Changing a nanobody against an EthD domain-containing protein

The target was an EthD domain-containing protein from Eurotiomycetes, with the sequence: MASHARQPYIRIQWFLKRKEGMSPEHFHAYWAKEHADFALSLPGFKQIAKRYTQYQEKAKVLGLPLIVGSDGQPFDGTAEMLVESVEEYVKHMSQDEIVQAIIKDAANFMGEGAHVMVGYETLQLGEPVPGLPKDNHFRL

The starting nanobody, numbered sequentially rather than by an antibody scheme, was: QLQLVESGGGLVQAGGSLRLSCTASGSVYLMGWFRQGPGKEREFVAYIKADGGKTYYADSVKGRFTISRDNAKNTLYLQMNSLKSEDTAVYYCAATENSLSFIWVWGKGTRVTVSS

This is the structural model for those sequences.
């Protein structure tokens, strides 16, 4: 197996801040349950999102801090989604009924100043995500 | 970075009209208006999709407010008719750059005061 293998999927990473006036406990509870249920209920979402995970809180047993951005404001959480095509994701998520639903749901828990990163993963150690191709040296 | 500049706020009598404008400095996917009244949370007013011009309104403003956009000028408008005292608020222009994220970028706001 060649080292430095580009994975045949695209990672979308959201860094979220909680809504003003919302406690961290309320944000994490809503995000983990109501928002997750909402997202998984969207038509076609489960077919497009090959993996969807949320980082809810630091590991208390290790005492590790949250990652703090260079602007001094911590994010309240980060979520990851693996997709095979950003174009298909954007096309699907741009449908009117989906856009309306997302705007309403986001108003319940999301604050300002969130960030999004999009890119490829290079596997340096470990096993590829199950059910996806293991090696794809050419993706544009 | 995407920047939004609002204008058109002011003082108006109940039953009157105002037109708000917002110019974006770059590419946008959604543009819209939110408002925050005295002692209240910021609330959704209306938005428009850049690609198809479809519009959506909060129930409290349907039939009285019209959102529109001039794509060539990258400018959003809100025509507010039949204004009521409960429409008094700071009105914020908001936009998203693309459909990958529904993270709003906010303008500084423009104040609308409706007097009885």
């Amino acid at each position: 197996m060649a080292s430095h293998a580009r994975q045949p999927y695209i990672r979308i990473q959201w860094f979220l801040k909680r809504k003003e006036g919302m406690s961290p406990e309320h944000f994490h509870a809503y995000w983990a349950k109501e928002h997750a249920d909402f997202a998984l209920s969207l038509p076609g979402f489960k077919q497009i999102a090959k993996r969807y995970t949320q980082y809810q809180e630091k590991a208390k047993v290790l005492g590790l801090p949250l990652i703090v951005g260079s602007d001094g404001q911590p994010f309240d959480g980060t979520a990851e989604m693996l997709v095979e095509s950003v174009e298909e994701y954007v096309k699907h998520m741009s449908q009117d009924e989906i856009v309306q639903a997302i705007i309403k749901d986001a108003a319940n828990f999301m604050g300002e100043g969130a960030h999004v990163m999009v890119g490829y993963e290079t596997l340096q150690l470990g096993e590829p995500v199950p059910g996806l191709p293991k090696d794809n040296h050419f993706r544009l | 970075q995407l920047q939004l500049v609002e204008s058109g706020g002011g003082l108006v009598q109940a039953g009157g009209s105002l037109r708000l404008s917002c110019t974006a400095s770059g590419s946008v996917y959604l543009m819209g208006w939110f408002r925050q009244g005295p002692g209240k949370e910021r609330e959704f007013v209306a938005y428009i999709k850049a690609d198809g011009g479809k519009t959506y309104y909060a129930d409290s403003v349907k039939g009285r407010f019209t959102i529109s956009r001039d794509n060539a000028k990258n400018t959003l408008y809100l025509q507010m008719n039949s204004l009521k005292s409960e429409d008094t608020a700071v009105y914020y222009c908001a936009a998203t750059e693309n459909s990958l994220s529904f993270i709003w970028v906010w303008g500084k706001g423009t104040r609308v005061t409706v007097s009885s």

All the structures and binding outcomes here were computed, and none was measured.

The first mutant put phenylalanine in place of the binder's Tyr29 and aspartate in place of Ser99. Predicted affinity was essentially unchanged. One change removed a hydroxyl and the other added a negative charge, but neither design could be placed reliably on the target, so there were no contacts to compare. The starting sequence remained the parent, the design on which further changes were made.

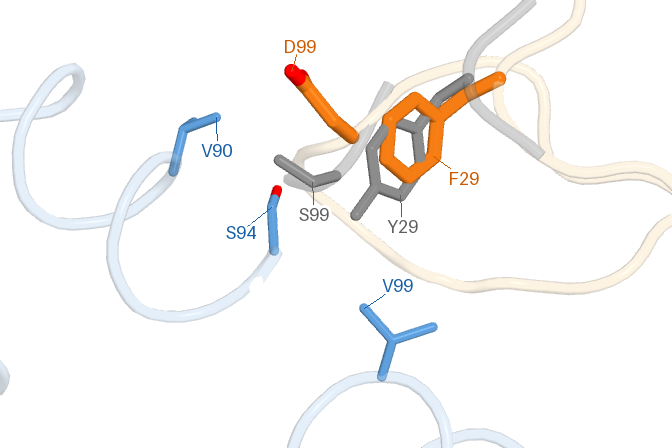
Aspartate in place of Ser99 and phenylalanine in place of Tyr29, with old side chains gray, new ones orange and the target's Val90, Ser94 and Val99 blue. These views use one predicted model apiece and draw its polar contacts as dashes; the discussion ignores those that don't recur across predictions.

Next came glutamine in place of Ser101, and this mutant was predicted to bind better. The nanobody now took up a well-defined position on the target. Yet the glutamine only brushed the target's Trp14, Ala114, His115 and Val116, so its contacts did little to explain the gain. This mutant became the parent.

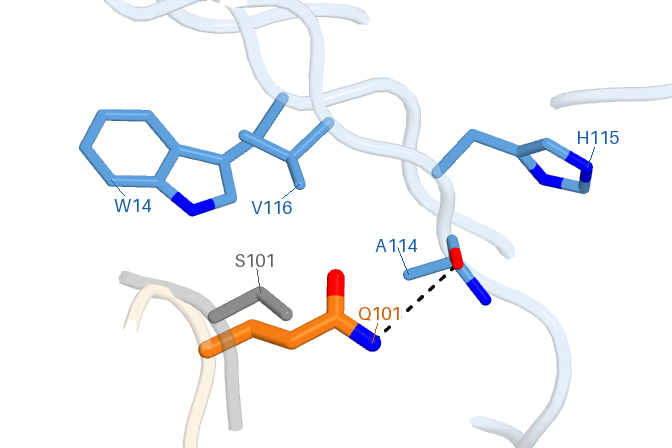
Glutamine in place of Ser101, with the target's Trp14, Ala114, His115 and Val116.

With phenylalanine in place of Leu100 and proline in place of Ile103, predicted affinity decreased. In the parent, Leu100 made a backbone hydrogen bond to the target's Trp14 and rested against its Tyr89, Val90 and Val116, while the binder's Ile103 lay on the target's Met110. The mutant had no dependable placement. Proline restricts the backbone and may have distorted the loop, but the two changes were not separated. Neither was kept.

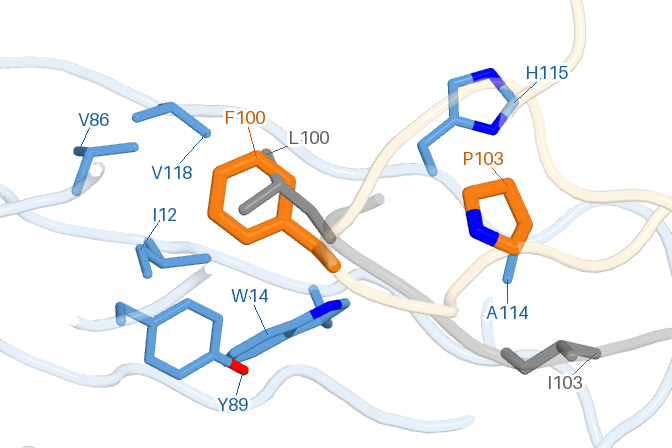
Phenylalanine in place of Leu100 and proline in place of Ile103, with target residues including Trp14, Tyr89 and Ala114.

Serine in place of Tyr29, asparagine in place of Tyr56 and threonine in place of Ser99 were together disfavored by the calculation. Tyr29 had hydrogen-bonded to the target's Ser94, Tyr56 had leaned on its Gln100, and Ser99 had made only glancing contact. The modelled complex became uncertain, perhaps because two aromatic rings had left the interface at once, and the parent stayed.

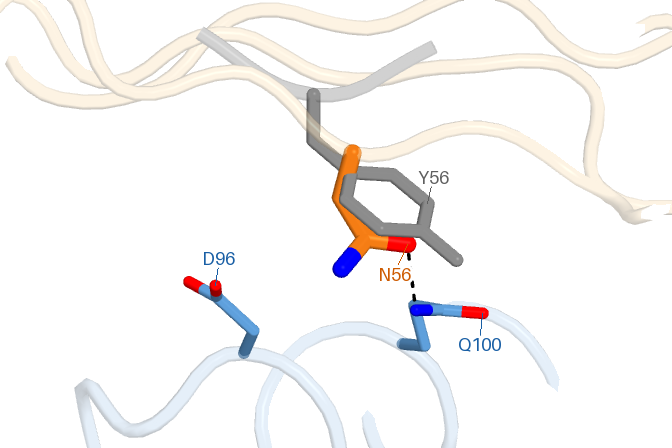
Asparagine in place of Tyr56, with the target's Asp96 and Gln100.

A mutant carrying tryptophan in place of Tyr47 and isoleucine in place of Leu100 was inferior by the score. Tyr47 had formed a hydrogen bond with the target's Asp96 and touched its Gln100. Tryptophan lacks that hydroxyl, and isoleucine branches closer to the backbone that had bonded to the target's Trp14. Either might have disturbed the fit, but there was no trustworthy structure to tell which. Both were dropped.

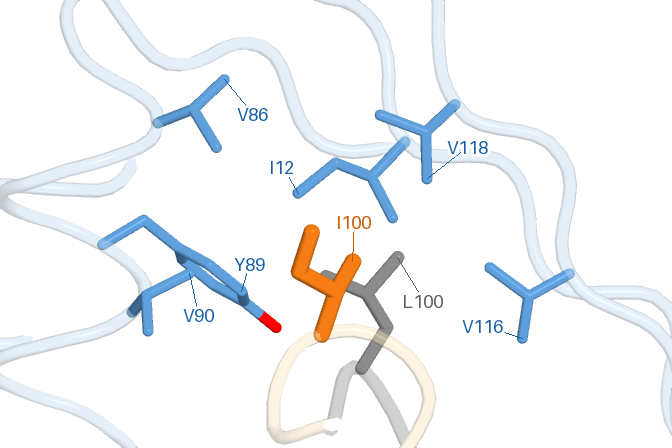
Isoleucine in place of Leu100, with the target's Ile12, Val86, Tyr89, Val90, Val116 and Val118.

Glycine in place of Tyr29, along with arginine in place of Ser99, gave a mutant predicted to bind worse. Glycine removed the side chain that had bonded to the target's Ser94, and arginine put a long, charged group where serine had grazed the target's Val90 and Ser94. With no clear binding arrangement, the cause stayed open, and the parent was retained.

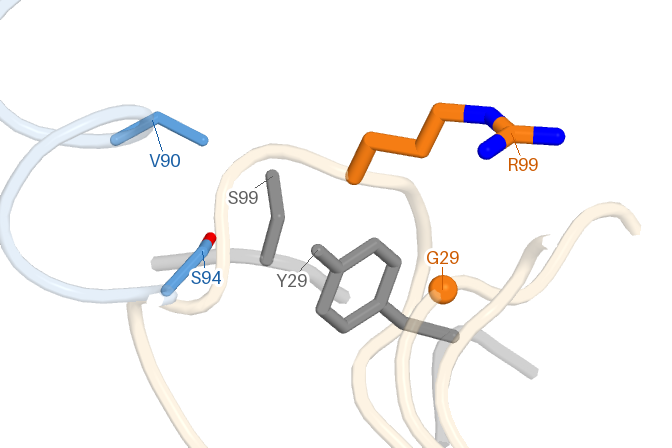
Arginine in place of Ser99 and glycine in place of Tyr29, with the target's Val90 and Ser94.

Then came serine in place of Gly52 and aspartate in place of Ile103, and predicted affinity increased. Position 52 had no lasting contact before or after. At 103, isoleucine had rested on the target's Met110, whereas aspartate hydrogen-bonded to the backbone of the target's Gly113 and Ala114. Backbone amides in a loop are natural partners for a carboxylate, a plausible reason for the gain, though the change was not tested alone. Elsewhere, the binder's Leu30 reached the target's Val99, while Phe102 let go of that valine and the target's Met93. Both changes went forward.

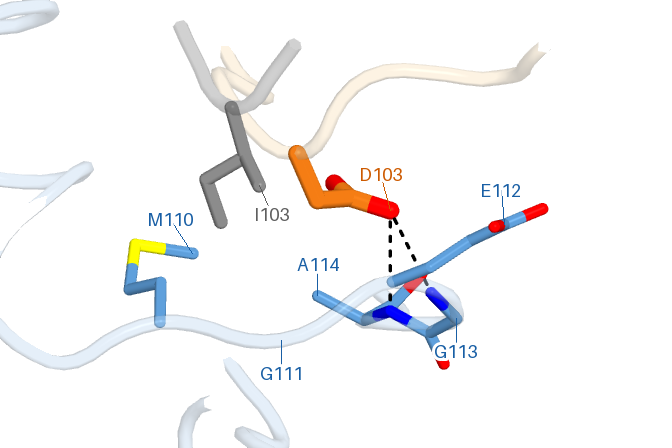
Aspartate in place of Ile103, with the target's residues Met110 through Ala114.

Serine in place of Lys54, proline in place of Ser99 and tryptophan in place of Phe102 made a mutant that was favored by the calculation. Position 54 traded a salt bridge with the target's Asp96 for a hydrogen bond. Proline settled against the target's Val90, which serine had only skimmed. Phenylalanine had touched the target's Ile102 and Ile103, and tryptophan covered its Val99 and Ile102. A closer nonpolar fit along these helical residues may have helped, and all three changes entered the parent.

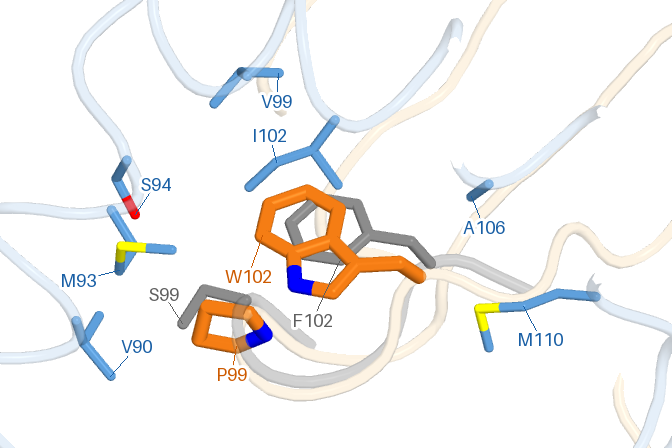
Tryptophan in place of Phe102 and proline in place of Ser99, with target residues including Val90, Val99 and Ile102.

The next mutant had phenylalanine in place of Tyr29, isoleucine in place of Thr96 and phenylalanine in place of Leu100. It was superior by the score. Phe100 kept leucine's contacts and extended to the target's Ile12, Val86 and Val118, apparently filling a hydrophobic pocket more completely. Phe29 gave up the hydrogen bond to the target's Ser94 and lay against that serine and Val99, while Ile96 made no stable contact. The binder's Trp102 also reached the target's Met93, and Trp106 bonded to its Glu112, although the binder's Leu30 and Tyr47 lost some packing. This became the parent, so Phe100, earlier discarded alongside Pro103, was kept in different company.

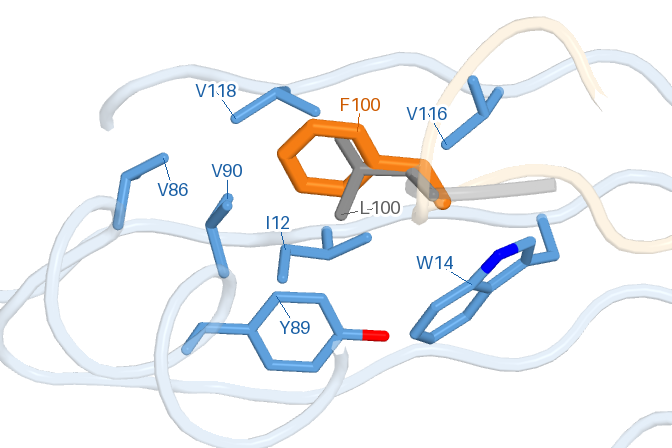
Phenylalanine in place of Leu100, with the target's Ile12, Trp14, Val86, Tyr89, Val90, Val116 and Val118.

With serine in place of both Phe29 and Tyr56, and tryptophan in place of Phe100, predicted affinity decreased sharply. Ser29 lost hold of the target's Ser94 and Val99, and Ser56 hardly reached its Gln100. Trp100 no longer touched the target's Ile12 or Val116, its backbone hydrogen bond moved from Trp14 to Tyr89, and the nanobody shifted. Tryptophan may have been too large for the pocket, although losing the other two rings could have mattered as much. The parent stood.

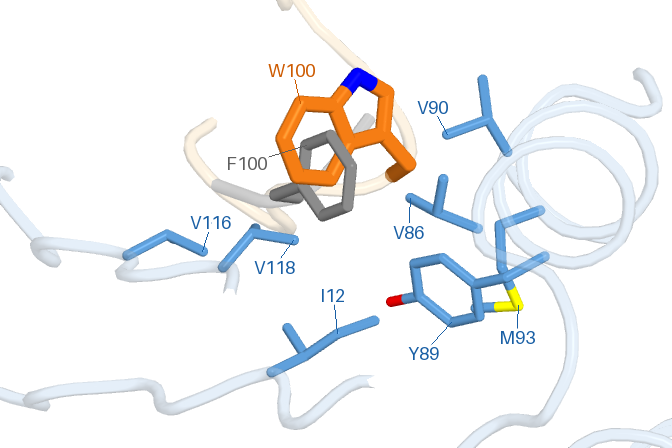
Tryptophan in place of Phe100, with target residues including Ile12, Tyr89, Val90 and Val118.

Methionine in place of Pro99 and leucine in place of Asp103 produced a mutant predicted to bind far worse. Methionine touched the target's Val90, as proline had. Leucine lay against the target's Met110 and Gly111 but could not replace aspartate's hydrogen bond to Gly113, and the bond from the binder's Trp106 to the target's Glu112 also vanished. This suggested that the target loop needed a polar partner, though the loss of proline's rigidity may have contributed. Neither change was carried on.

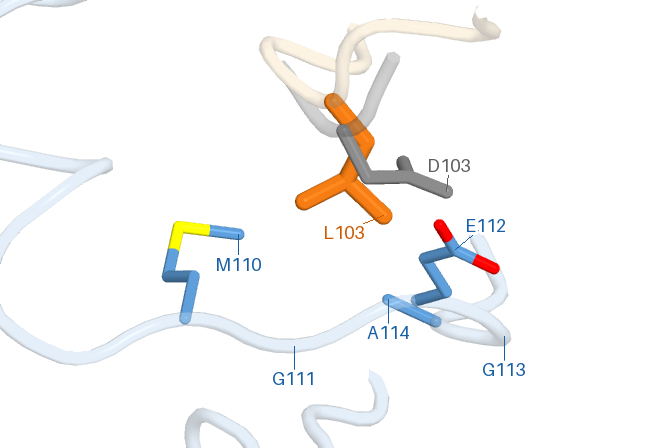
Leucine in place of Asp103, with the target's residues Met110 through Ala114.

Valine in place of Leu30, paired with arginine in place of Glu97, was favored by the calculation. The direct contacts offered little explanation. Valine, like leucine, only grazed the target's Val99, and arginine just reached its Ala114, where glutamate had held no contact. The benefit may have been indirect, since the binder's Lys49 and Ile96 now met the target's Val99 and Ile103, respectively, and Tyr56 gained a hydrogen bond to its Gln100. This mutant took over as the parent.

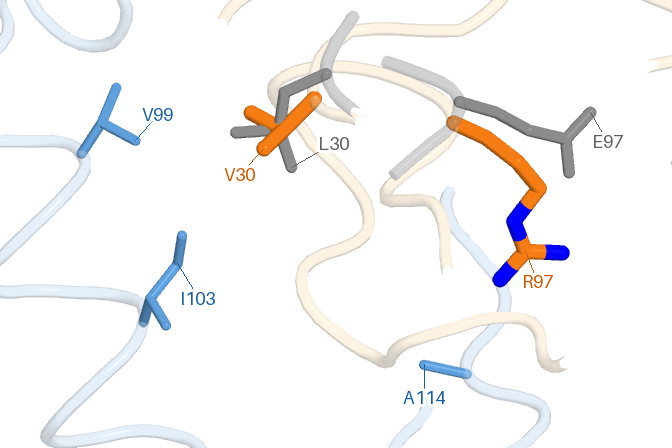
Valine in place of Leu30 and arginine in place of Glu97, with the target's Val99, Ile103 and Ala114.

A mutant with tyrosine in place of Val30 and leucine in place of Lys49 was far inferior by the score. Tyrosine added packing against the target's Val99 and Ile103. Lysine, however, had made a salt bridge with the target's Asp96 and a hydrogen bond to the backbone of its Ser94, and leucine merely set a nonpolar group against the aspartate. The nanobody moved, and its Tyr47 and Tyr56 lost contacts. Lost charge pairing, crowding by tyrosine or both may have been responsible, and the mutant was set aside.

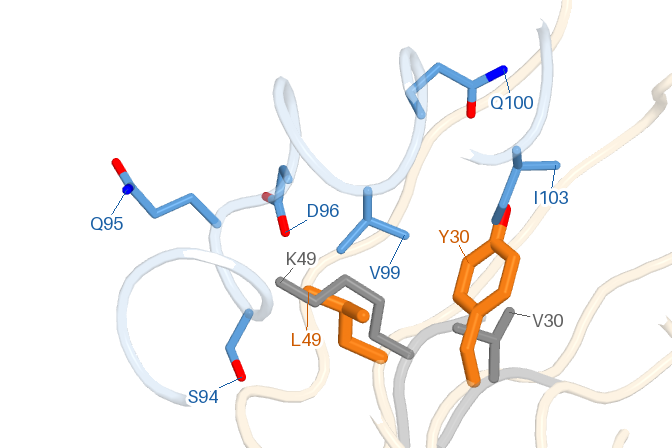
Leucine in place of Lys49 and tyrosine in place of Val30, with target residues including Ser94, Asp96, Val99 and Ile103.

Isoleucine in place of Asp103 and glutamine in place of Trp104 were strongly disfavored as a pair. Isoleucine touched the target's Met110 and Ala114, but the hydrogen bond to its Gly113 was gone. Glutamine kept tryptophan's contact with the target's Ile103 and bonded to that residue's backbone. Other contacts appeared, while the binder's Gln101 lost its bond to the target's Ala114. The result again fitted a preference for aspartate at binder position 103, though removing the large ring may also have been costly. The parent was kept.

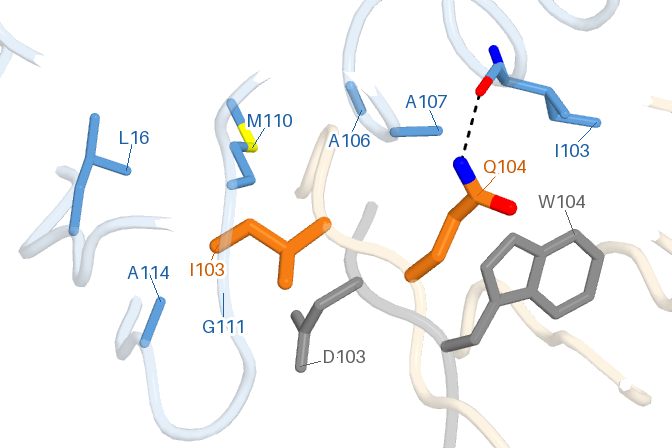
Isoleucine in place of Asp103 and glutamine in place of Trp104, with target residues including Ile103, Met110 and Ala114.

Arginine in place of Tyr47, proline in place of Tyr56 and tyrosine in place of Phe100 together decreased predicted affinity. Tyr100 reproduced phenylalanine's contacts, so these showed no penalty for its hydroxyl. Arg47 bonded to the target's Gln100 but left its Val99, Pro56 lost the hydrogen bond to that glutamine, and the binder's Ser54 lost its bond to the target's Asp96. The cost may therefore have arisen outside the pocket. None of these changes was adopted.

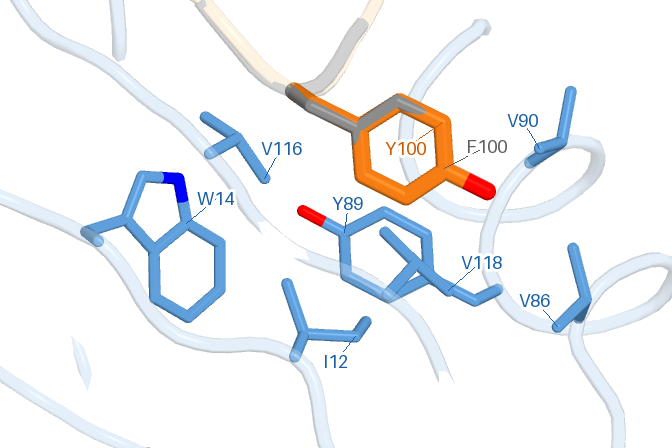
Tyrosine in place of Phe100, with target residues including Ile12, Trp14, Tyr89 and Val116.

With arginine in place of Lys49, leucine in place of Phe100 and proline in place of Trp102, the nanobody was predicted to bind worse. Arginine preserved lysine's polar bonds, though not its contact with the target's Val99. Leucine fell short of the target's Ile12 and Val118, and proline kept its Ile102 and Met110 but lost Met93, Val99 and Ile103. The smaller side chains probably buried less hydrophobic surface, and the parent remained.

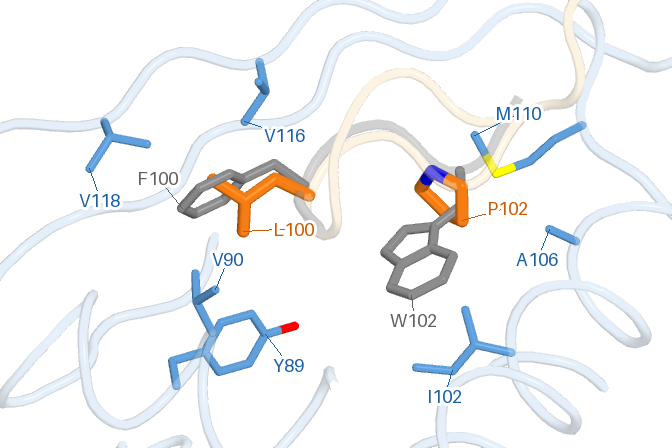
Leucine in place of Phe100 and proline in place of Trp102, with target residues including Tyr89, Val90, Ile102 and Met110.

The best design overall was thus the parent that had acquired Val30 and Arg97. It had a confidently modelled interface and was predicted to bind far better than the starting nanobody. Its sequence was: QLQLVESGGGLVQAGGSLRLSCTASGSVFVMGWFRQGPGKEREFVAYIKADSGSTYYADSVKGRFTISRDNAKNTLYLQMNSLKSEDTAVYYCAAIRNPFQWDWVWGKGTRVTVSS

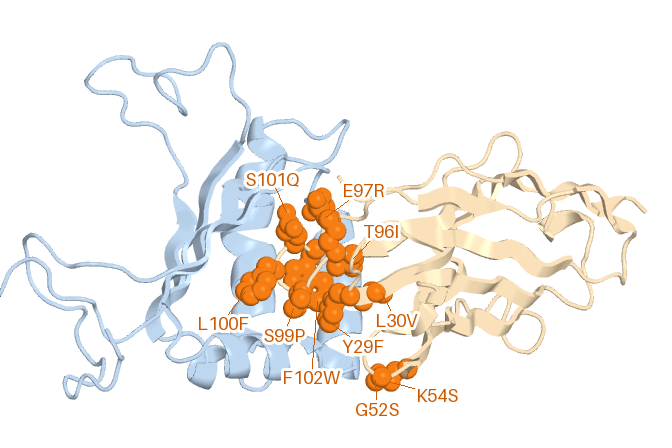
The whole final complex, with the target pale blue, the binder pale orange and side chains that differ from the start as orange spheres.

So what did this target want? The predictions favored an interface built around binder positions 99 to 104. Phenylalanine at 100 occupied the pocket lined by the target's Ile12, Tyr89, Val90, Val116 and Val118, while proline at 99 and tryptophans at 102 and 104 covered nearby nonpolar surface. Glutamine at 101, the only change tested alone, and aspartate at 103 bonded to the target's backbone at Ala114 and Gly113. Around that core, the predictions favored a positive charge at 49 and a hydrogen-bonding group at 54, both facing the target's Asp96, with aromatic rings at 29, 47 and 56.

The calculation disfavored mutants with a nonpolar residue at binder position 49 or 103, tryptophan or tyrosine at 100, or small residues replacing the rings at 29, 56 and 102. Each of those changes came with others, so these cautions rested on combinations rather than on single positions.